# Nanobody mutations against an HTH marR-type domain-containing protein

The target is an HTH marR-type domain-containing protein from Pseudomonadota.

Target sequence: MPDRARDKRTETASEGGAERLNELIGFHLRQASIFDLQGALSALAPTELRTVPVSVLMCIVEHPGLSAADTCRRLRIKRANIVPILSDLEKRGLIYRETDPGDQRIQHLFPTPEGAQTARTAFAALVAHEDRLLARLDPSERAMLRTLLTKIWQQS

Starting nanobody (VHH), numbered sequentially along the chain: EVQLVESGGGLVQPGGSLTLSCAASGSTFSSLQMAWYRQAPGKKRELVAGISRSGITFYMDSVKGRFTISRDNAKNSVYLQMNSLRAEDTAVYYCAAVKISSDGTGKTYWGQGTLVTVSS

Computed backbone of the complex, before any changes:
């Protein structure tokens, strides 16, 4: 940007901070994501788990018997990132592994009753957080928001 | 190594009740984690209820308040009391026992399954 163009905008730019950023939907997505993450971490504090480990645990509870690779595909998580999460969940007694009876190289992931209870508690806390986060939106606005966000991130 | 024999399945009307029983043998029962799974036609097998060695229980949302899992270590048995049955509860119910090794790996032993049909 030429310095001359920036000088012309200096006075108006001070009114809303980054006025031109407000024109970008991506800026608002980022700001909303910050609020969501902060609230989700606060809501999950009693479980002592962060959001991605909770997602992994919930996936295992919903689909007992998945491998680590299957879990990564379902949650769109890098394989290198899931290994320490699974190890921590196992050390906490929330999941266990079972070797495939026909192929000892394959291990299947299962929840313990403690893990299933923790997943339920975590999900309920996240739902309550989301209700607070979206309190200014009516049900039709929430449904539309979900639809629009899904179109953005589920593109092939 | 662990053998499980389920019983108590059958045909029941909506709103009715059934008690499923599972007798375990071949290992120390008090050291086993026990669970009930079910599988309806065309659906994946799903965890219905579980009970840990120390008695911590879990229930899937759709059965909470209607189903109760319990264990009797003296009789080497686990039970699933099913009340207020609905058509969507129709499935083959499987008893599962989990033996967890000291390294944290588990081995699940399955019963043969018992059919529960909820129909008028």
């Amino acid at each position: 940007m030429p310095d001359r163009a920036r000088d012309k905008r200096t006075e108006t730019a001070s009114e809303g901070g980054a006025e031109r950023l407000n024109e970008l939907i991506g800026f608002h997505l980022r700001q909303a994501s910050i609020f969501d993450l902060q609230g989700a971490l606060s809501a999950l504090a009693p479980t002592e788990l962060r959001t991605v480990p909770v997602s992994v645990l919930m996936c295992i509870v919903e689909h007992p018997g998945l491998s680590a690779a299957d879990t990564c595909r379902r949650l769109r998580i890098k394989r290198a990132n899931i290994v320490p999460i699974l190890s921590d969940l196992e050390k906490r007694g929330l999941i266990y592994r079972e070797t495939d009876p026909g192929d000892q190289r394959i291990q299947h992931l299962f929840p313990t009753p403690e893990g299933a209870q923790t997943a339920r508690t975590a999900f309920a806390a996240l739902v309550a957080h989301e209700d607070r986060l979206l309190a200014r939106l009516d049900p039709s606005e929430r449904a539309m928001l979900r639809t629009l966000l899904t179109k953005i991130w589920q593109q092939s | 190594e662990v053998q499980l024999v389920e019983s108590g399945g059958g045909l029941v009307q909506p709103g009715g009740s059934l008690t499923l029983s599972c007798a375990a043998s071949g290992s120390t029962f008090s050291s086993l984690q026990m669970a009930w799974y079910r599988q309806a036609p065309g659906k994946k097998r799903e965890l219905v209820a579980g009970i840990s060695r120390s008695g911590i229980t879990f229930y899937m949302d759709s059965v909470k308040g209607r189903f109760t899992i319990s264990r009797d270590n003296a009789k080497n048995s686990v039970y699933l009391q099913m009340n207020s049955l609905r058509a969507e509860d129709t499935a083959v119910y499987y008893c599962a026992a989990v033996k967890i090794s000291s390294d944290g790996t588990g081995k699940t032993y399955w019963g043969q399954g018992t059919l529960v049909t909820v129909s008028s």

All structures and outcomes here are computed rather than measured, with each effect scored at a predicted binding interface.

## Thr105Lys

Thr105Lys, in CDR3, is inferior to the starting design by the score. The threonine only grazes target Glu90 and Arg97. The lysine mutant cannot be placed reliably on the target, so its contacts offer no explanation, and the starting design stays.

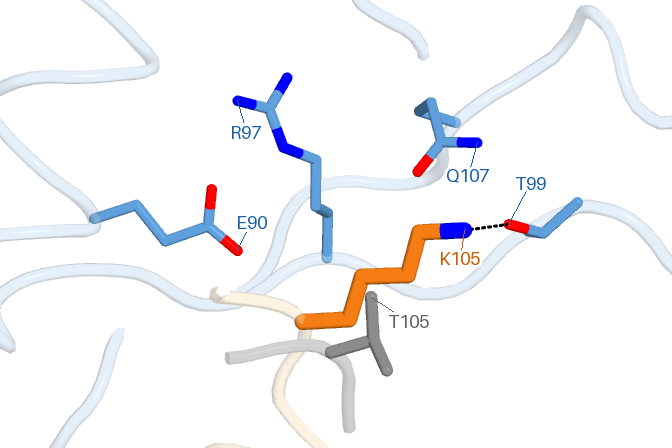
Thr105Lys, with the old side chain in gray, the new one in orange, and target Glu90, Arg97, Thr99 and Gln107 in blue. Throughout, dashed lines are the polar contacts of just the one model drawn; the text counts only contacts that most of the models share.

## Lys107Arg

Predicted affinity is about unchanged with Lys107Arg. This CDR3 lysine makes marginal contact with target Glu98. Arginine preserves the positive charge, but the mutant's binding mode is uncertain, and the mutation is not kept.

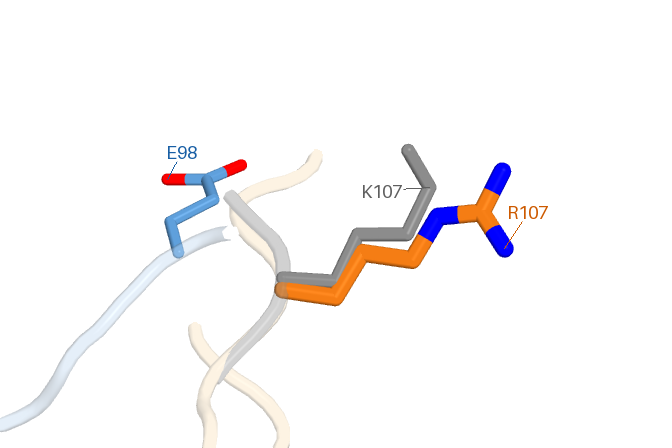
Lys107Arg beside target Glu98.

## Ser52Gly

With Ser52Gly in CDR2, predicted affinity rises. The serine rests against target Pro113 and hydrogen-bonds to Glu114, whereas glycine hardly reaches either. Binder Ser54 now takes over the bond to Glu114, Phe58 meets target Arg120, and Gly104 gains a backbone-to-backbone hydrogen bond with target Arg97. Removing the side chain may let CDR2 settle differently against the target helix. This mutant becomes the best design so far.

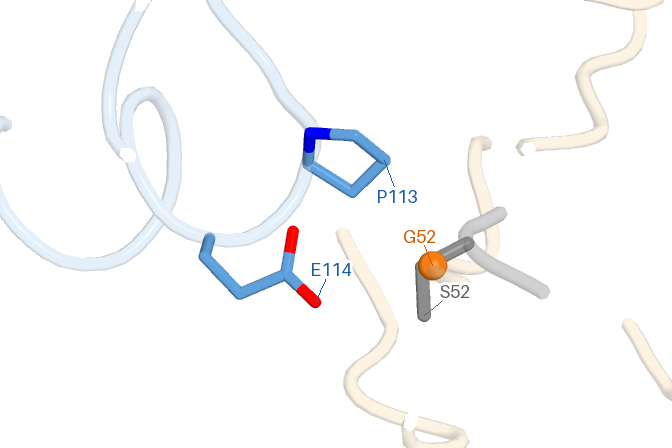
Ser52Gly with target Pro113 and Glu114.

## Tyr59Phe

Tyr59Phe, made on the Ser52Gly design, is computed to be unfavorable and is dropped. This CDR2 position hydrogen-bonds to target Arg120 through its backbone, with either side chain. The contacts therefore do not explain the loss, though the missing hydroxyl may matter within the nanobody itself.

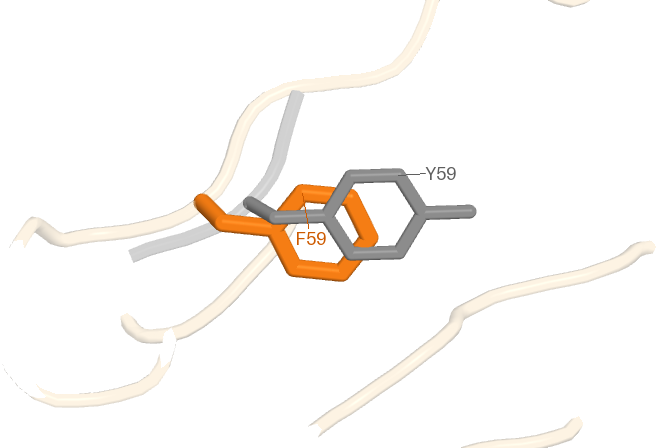
Tyr59Phe, with no target residue near enough to draw.

## Gly106Asp

Predicted affinity falls sharply with Gly106Asp, which is discarded. The CDR3 glycine forms a main-chain hydrogen bond with the backbone of Arg97, on a target strand, and the mutant has no dependable pose. Backbone pairing brings two chains close together, so there may be little room for a side chain, especially an acidic one near target Glu98.

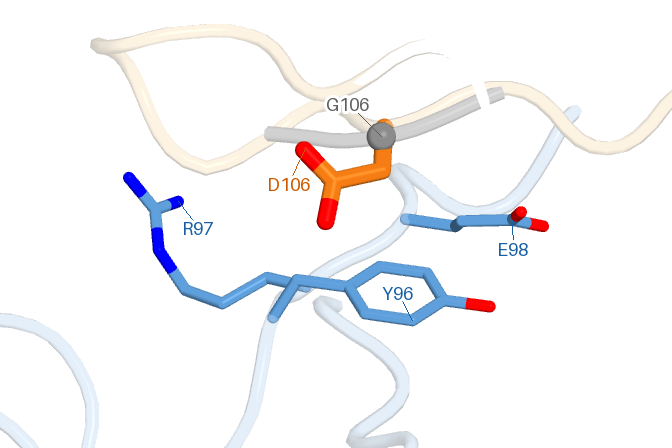
Gly106Asp laid onto the earlier design's pose, with target Tyr96, Arg97 and Glu98.

## Lys107Ala

Lys107Ala decreases predicted affinity and is not retained. The lysine lightly touches target Glu98, while the alanine mutant's placement is unclear. Since arginine is roughly neutral here, a long, positively charged side chain near that glutamate may be useful even without close contact.

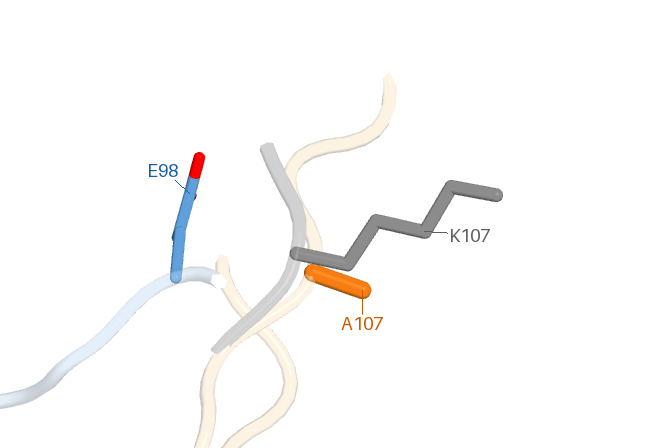
Lys107Ala next to target Glu98.

## Gly106Trp

By the score, Gly106Trp is far inferior to the best design so far, which still carries only Ser52Gly. Where glycine pairs with the backbone of target Arg97, tryptophan yields no convincing complex. A small acid and a large aromatic both do badly here, which points to limited space or a need for glycine's backbone freedom more than to charge.

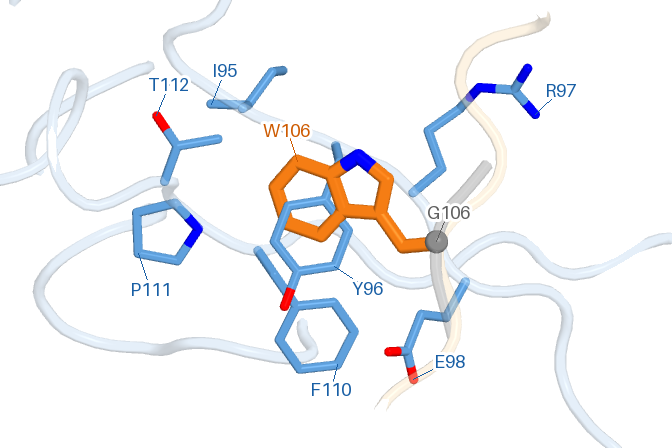
Gly106Trp overlaid on the earlier pose, among target residues including Tyr96, Arg97, Glu98 and Phe110.

## Thr105Gly

Thr105Gly is computed to be strongly unfavorable and is set aside. The threonine merely brushes target Arg97 and Gln107, too little contact to explain so large a loss, and the mutant's pose is unresolved. One possibility is that consecutive glycines at binder positions 104 to 106 leave CDR3 too flexible to pair with the target strand.

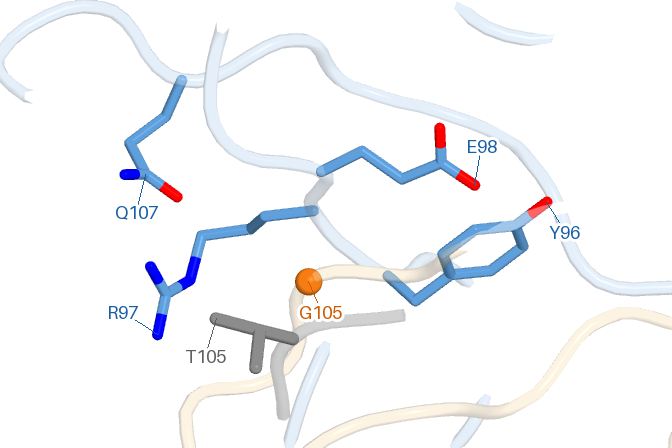
Thr105Gly placed on the earlier pose, with target Tyr96, Arg97, Glu98 and Gln107.

## Thr28Ile

Predicted affinity increases with Thr28Ile in CDR1. Neither residue keeps a steady contact with the target, so the effect is presumably indirect. Framework residues Leu47 and Met60 now lie against target Pro64, and Phe58 trades target Arg120 for Pro111, while Ser54 loses its hydrogen bond to target Glu114. The added nonpolar packing may outweigh these losses. Thr28Ile joins Ser52Gly in the best design so far.

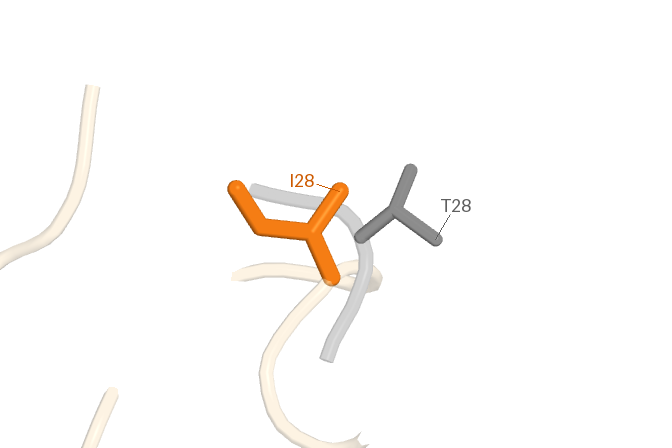
Thr28Ile, with no target residue close enough to show.

## Gly50Ala and Thr105Lys

The mutant combining Gly50Ala and Thr105Lys is superior by the score, and both mutations are carried forward. Position 50 in CDR2 only skims target Pro113 before and after. Lys105 keeps threonine's faint contact with target Arg97 and adds one with Thr99. Elsewhere, binder Ser54 closes on target Glu114 with side-chain and backbone hydrogen bonds, while Leu47 leaves target Pro64 and Phe58 leaves Pro111 and Pro113.

Thr105Lys alone is unfavorable in the starting design. Either its effect depends on the surrounding sequence or Gly50Ala makes up for it, and this pair cannot tell the two apart.

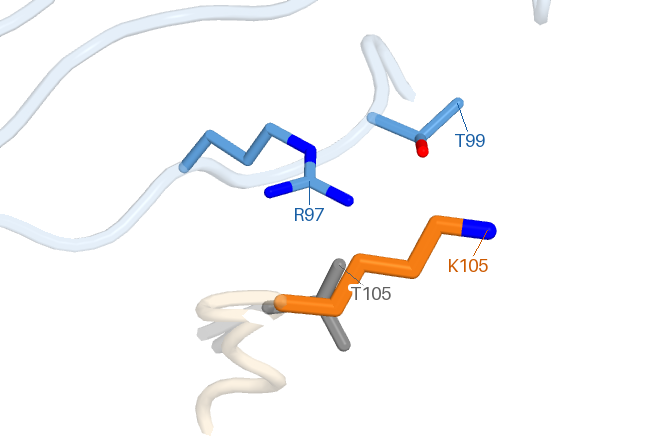
Thr105Lys with target Arg97 and Thr99.

## Phe58Tyr and Lys105Gly

Together, Phe58Tyr and Lys105Gly make predicted affinity fall, so neither is kept. Either ring at CDR2 position 58 sits against target Ala116, and Gly105 still grazes target Arg97 but no longer Thr99. The pose shifts: binder Gln33, Tyr37 and Ala50 gain packing with target Thr112, Pro64 and Pro113, respectively, while Ser54 loses its hold on Glu114. The outcome agrees with the earlier glycine at 105, although the tyrosine may also contribute.

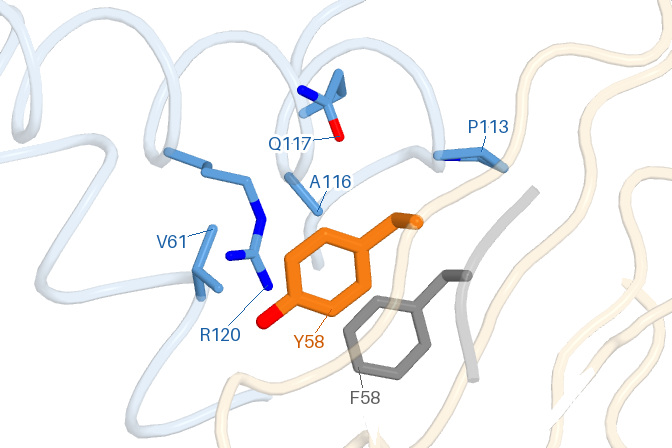
Phe58Tyr amid target Val61, Pro113, Ala116, Gln117 and Arg120.

## Asp103Arg and Gly104Phe

The CDR3 pair Asp103Arg and Gly104Phe is computed to be unfavorable and is not adopted. Asp103 makes a salt bridge and a backbone hydrogen bond with target Arg97, which the like-charged arginine scarcely contacts. Phe104 preserves glycine's backbone bond to Arg97 and adds packing against target Glu90 and Lys91, while CDR2 gains some contacts and loses others. The lost salt bridge is a plausible cause, but neither mutation is tested alone.

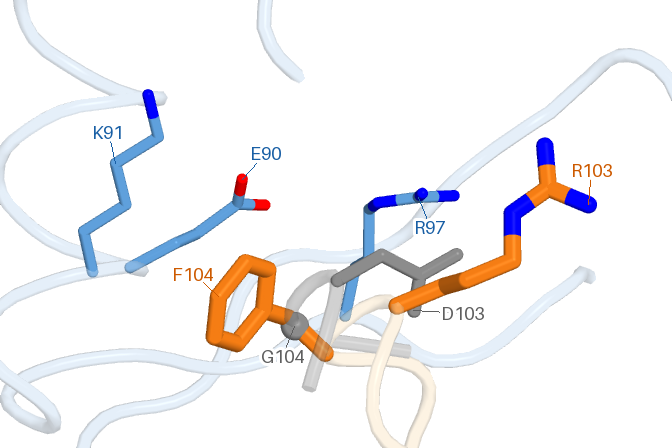
Asp103Arg and Gly104Phe with target Glu90, Lys91 and Arg97.

## Gly52Leu and Lys107His

Gly52Leu with Lys107His brings a large decrease in predicted affinity, and both are rejected. Gly52 lies just within reach of target Pro113 and Glu114, as Lys107 does of target Glu98. No trustworthy pose emerges for the mutant. Leucine may crowd the helix where removing a side chain helps, and histidine largely gives up the positive charge at 107.

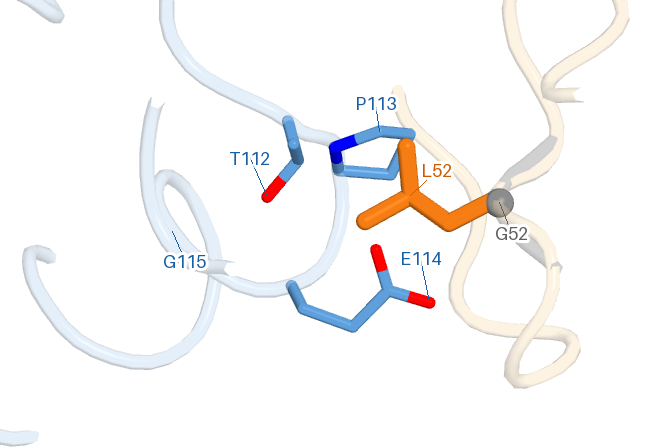
Gly52Leu superimposed on the earlier pose, with target Thr112, Pro113, Glu114 and Gly115.

## Gln33Leu and Ile51Val

Predicted affinity rises when Gln33Leu and Ile51Val are made together. In CDR1, glutamine leans on target Pro113, while leucine covers both Pro113 and Thr112. Position 51 in CDR2 remains at the fringe of Pro113. Binder Leu47 returns to target Pro64 and Phe58 gains target Val61 and Pro113, although Ser54 loses its packing and backbone bond with Glu114. Leucine plausibly suits the nonpolar proline ring better than an amide does, but the credit belongs to the pair. Both enter the best design so far.

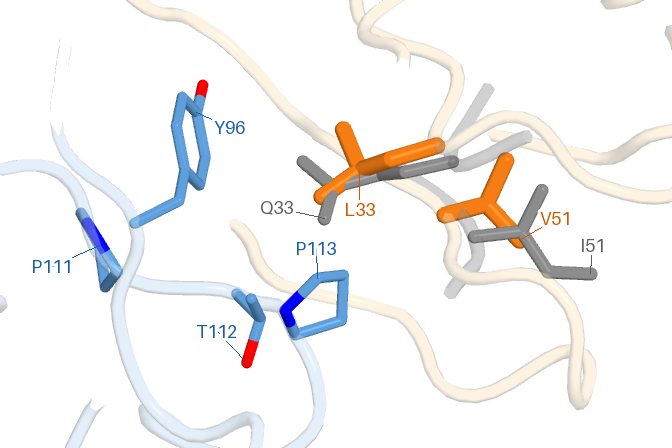
Gln33Leu and Ile51Val with target Tyr96, Pro111, Thr112 and Pro113.

## Ile56Leu and Gly106Glu

The Ile56Leu and Gly106Glu mutant is far inferior by the score and is discarded. Ile56 in CDR2 fits against target Pro113, Glu114 and Gln117, and Gly106 pairs with the backbone of target Arg97. The new contacts cannot be assigned with confidence. The earlier mutations of Gly106 make glutamate the likelier cause, leaving the effect of leucine unknown.

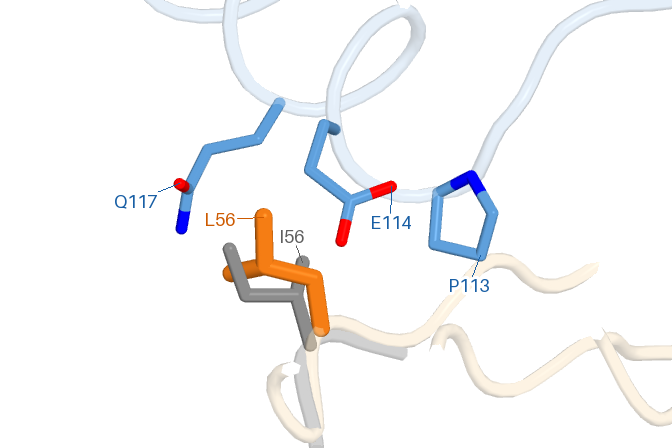
Ile56Leu laid onto the earlier pose, beside target Pro113, Glu114 and Gln117.

## Val51Asp and Gly104Met

With Val51Asp and Gly104Met, predicted affinity falls steeply, and neither is carried forward. Val51 hardly contacts target Pro113, Gly104 bonds to the backbone of target Arg97, and the mutant lacks a well-defined pose. Position 51 usually points into a nanobody's core, where a charge would be costly. Phenylalanine at 104 keeps the backbone bond, which also casts suspicion on the aspartate without clearing the methionine.

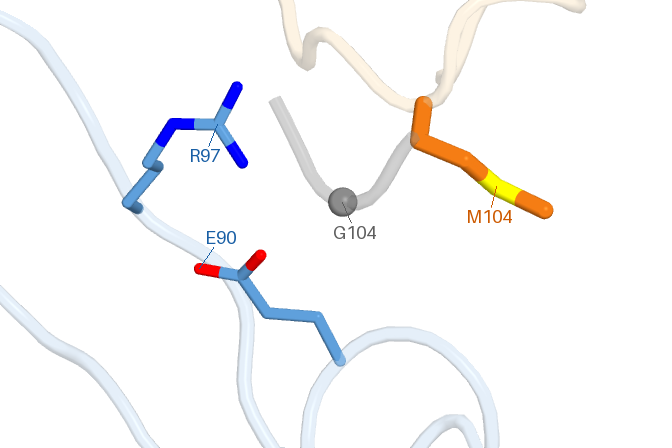
Gly104Met overlaid on the earlier pose, with target Glu90 and Arg97.

## Thr57Asp and Lys107Tyr

Thr57Asp plus Lys107Tyr is computed to be highly unfavorable, leaving the best design so far unchanged. Thr57 in CDR2 has only glancing contact with target Pro113 and Arg120, as does Lys107 with target Glu98. Losing the positive charge at 107 may again contribute, but the mutant's placement is too uncertain to show a cause.

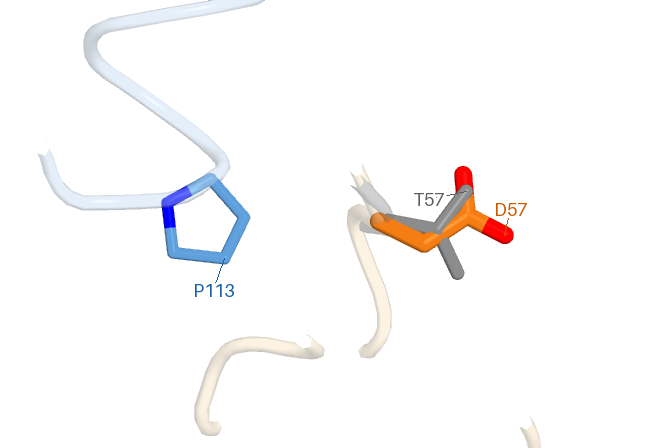
Thr57Asp placed on the earlier pose, near target Pro113.

## The best design and what the predictions favor

The best design overall carries Thr28Ile, Gln33Leu, Gly50Ala, Ile51Val, Ser52Gly and Thr105Lys. It is far superior to the starting design by the score, and its interface is predicted with confidence.

Final sequence: EVQLVESGGGLVQPGGSLTLSCAASGSIFSSLLMAWYRQAPGKKRELVAAVGRSGITFYMDSVKGRFTISRDNAKNSVYLQMNSLRAEDTAVYYCAAVKISSDGKGKTYWGQGTLVTVSS

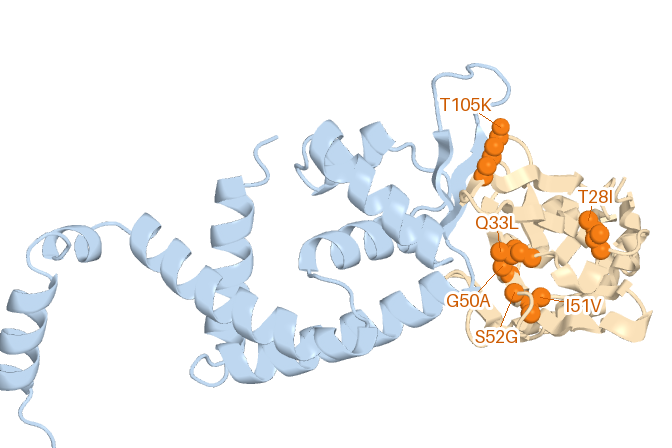
The whole final complex, with the target in pale blue, the binder in pale orange and the side chains that differ from the start as orange spheres.

Along the target strand from Tyr96 to Glu98, the predictions favor backbone pairing with CDR3. Binder Gly104 and Gly106 bond to the main chain of Arg97, and acidic Asp103 forms a salt bridge with its side chain. Binder Thr108 hydrogen-bonds to Glu98, while the aliphatic Val98 and Ile100 of the binder cover target Tyr96.

Around target Pro113 and its helix, they favor nonpolar side chains: binder Leu33, Ile56 and aromatic Phe58, with glycine at 52 and the Ser54 hydroxyl available for target Glu114. Framework Leu47 and Met60 extend the hydrophobic contact to target Pro64, and Ile28 appears to help from outside the interface.

The predictions argue most clearly against a side chain at binder position 106, glycine at 105, and losing the positive charge at 107 or the hydroxyl of Tyr59. On the weaker evidence of paired mutations, they also disfavor charge reversal at 103, bulk at 52, and acids at 51 or 57.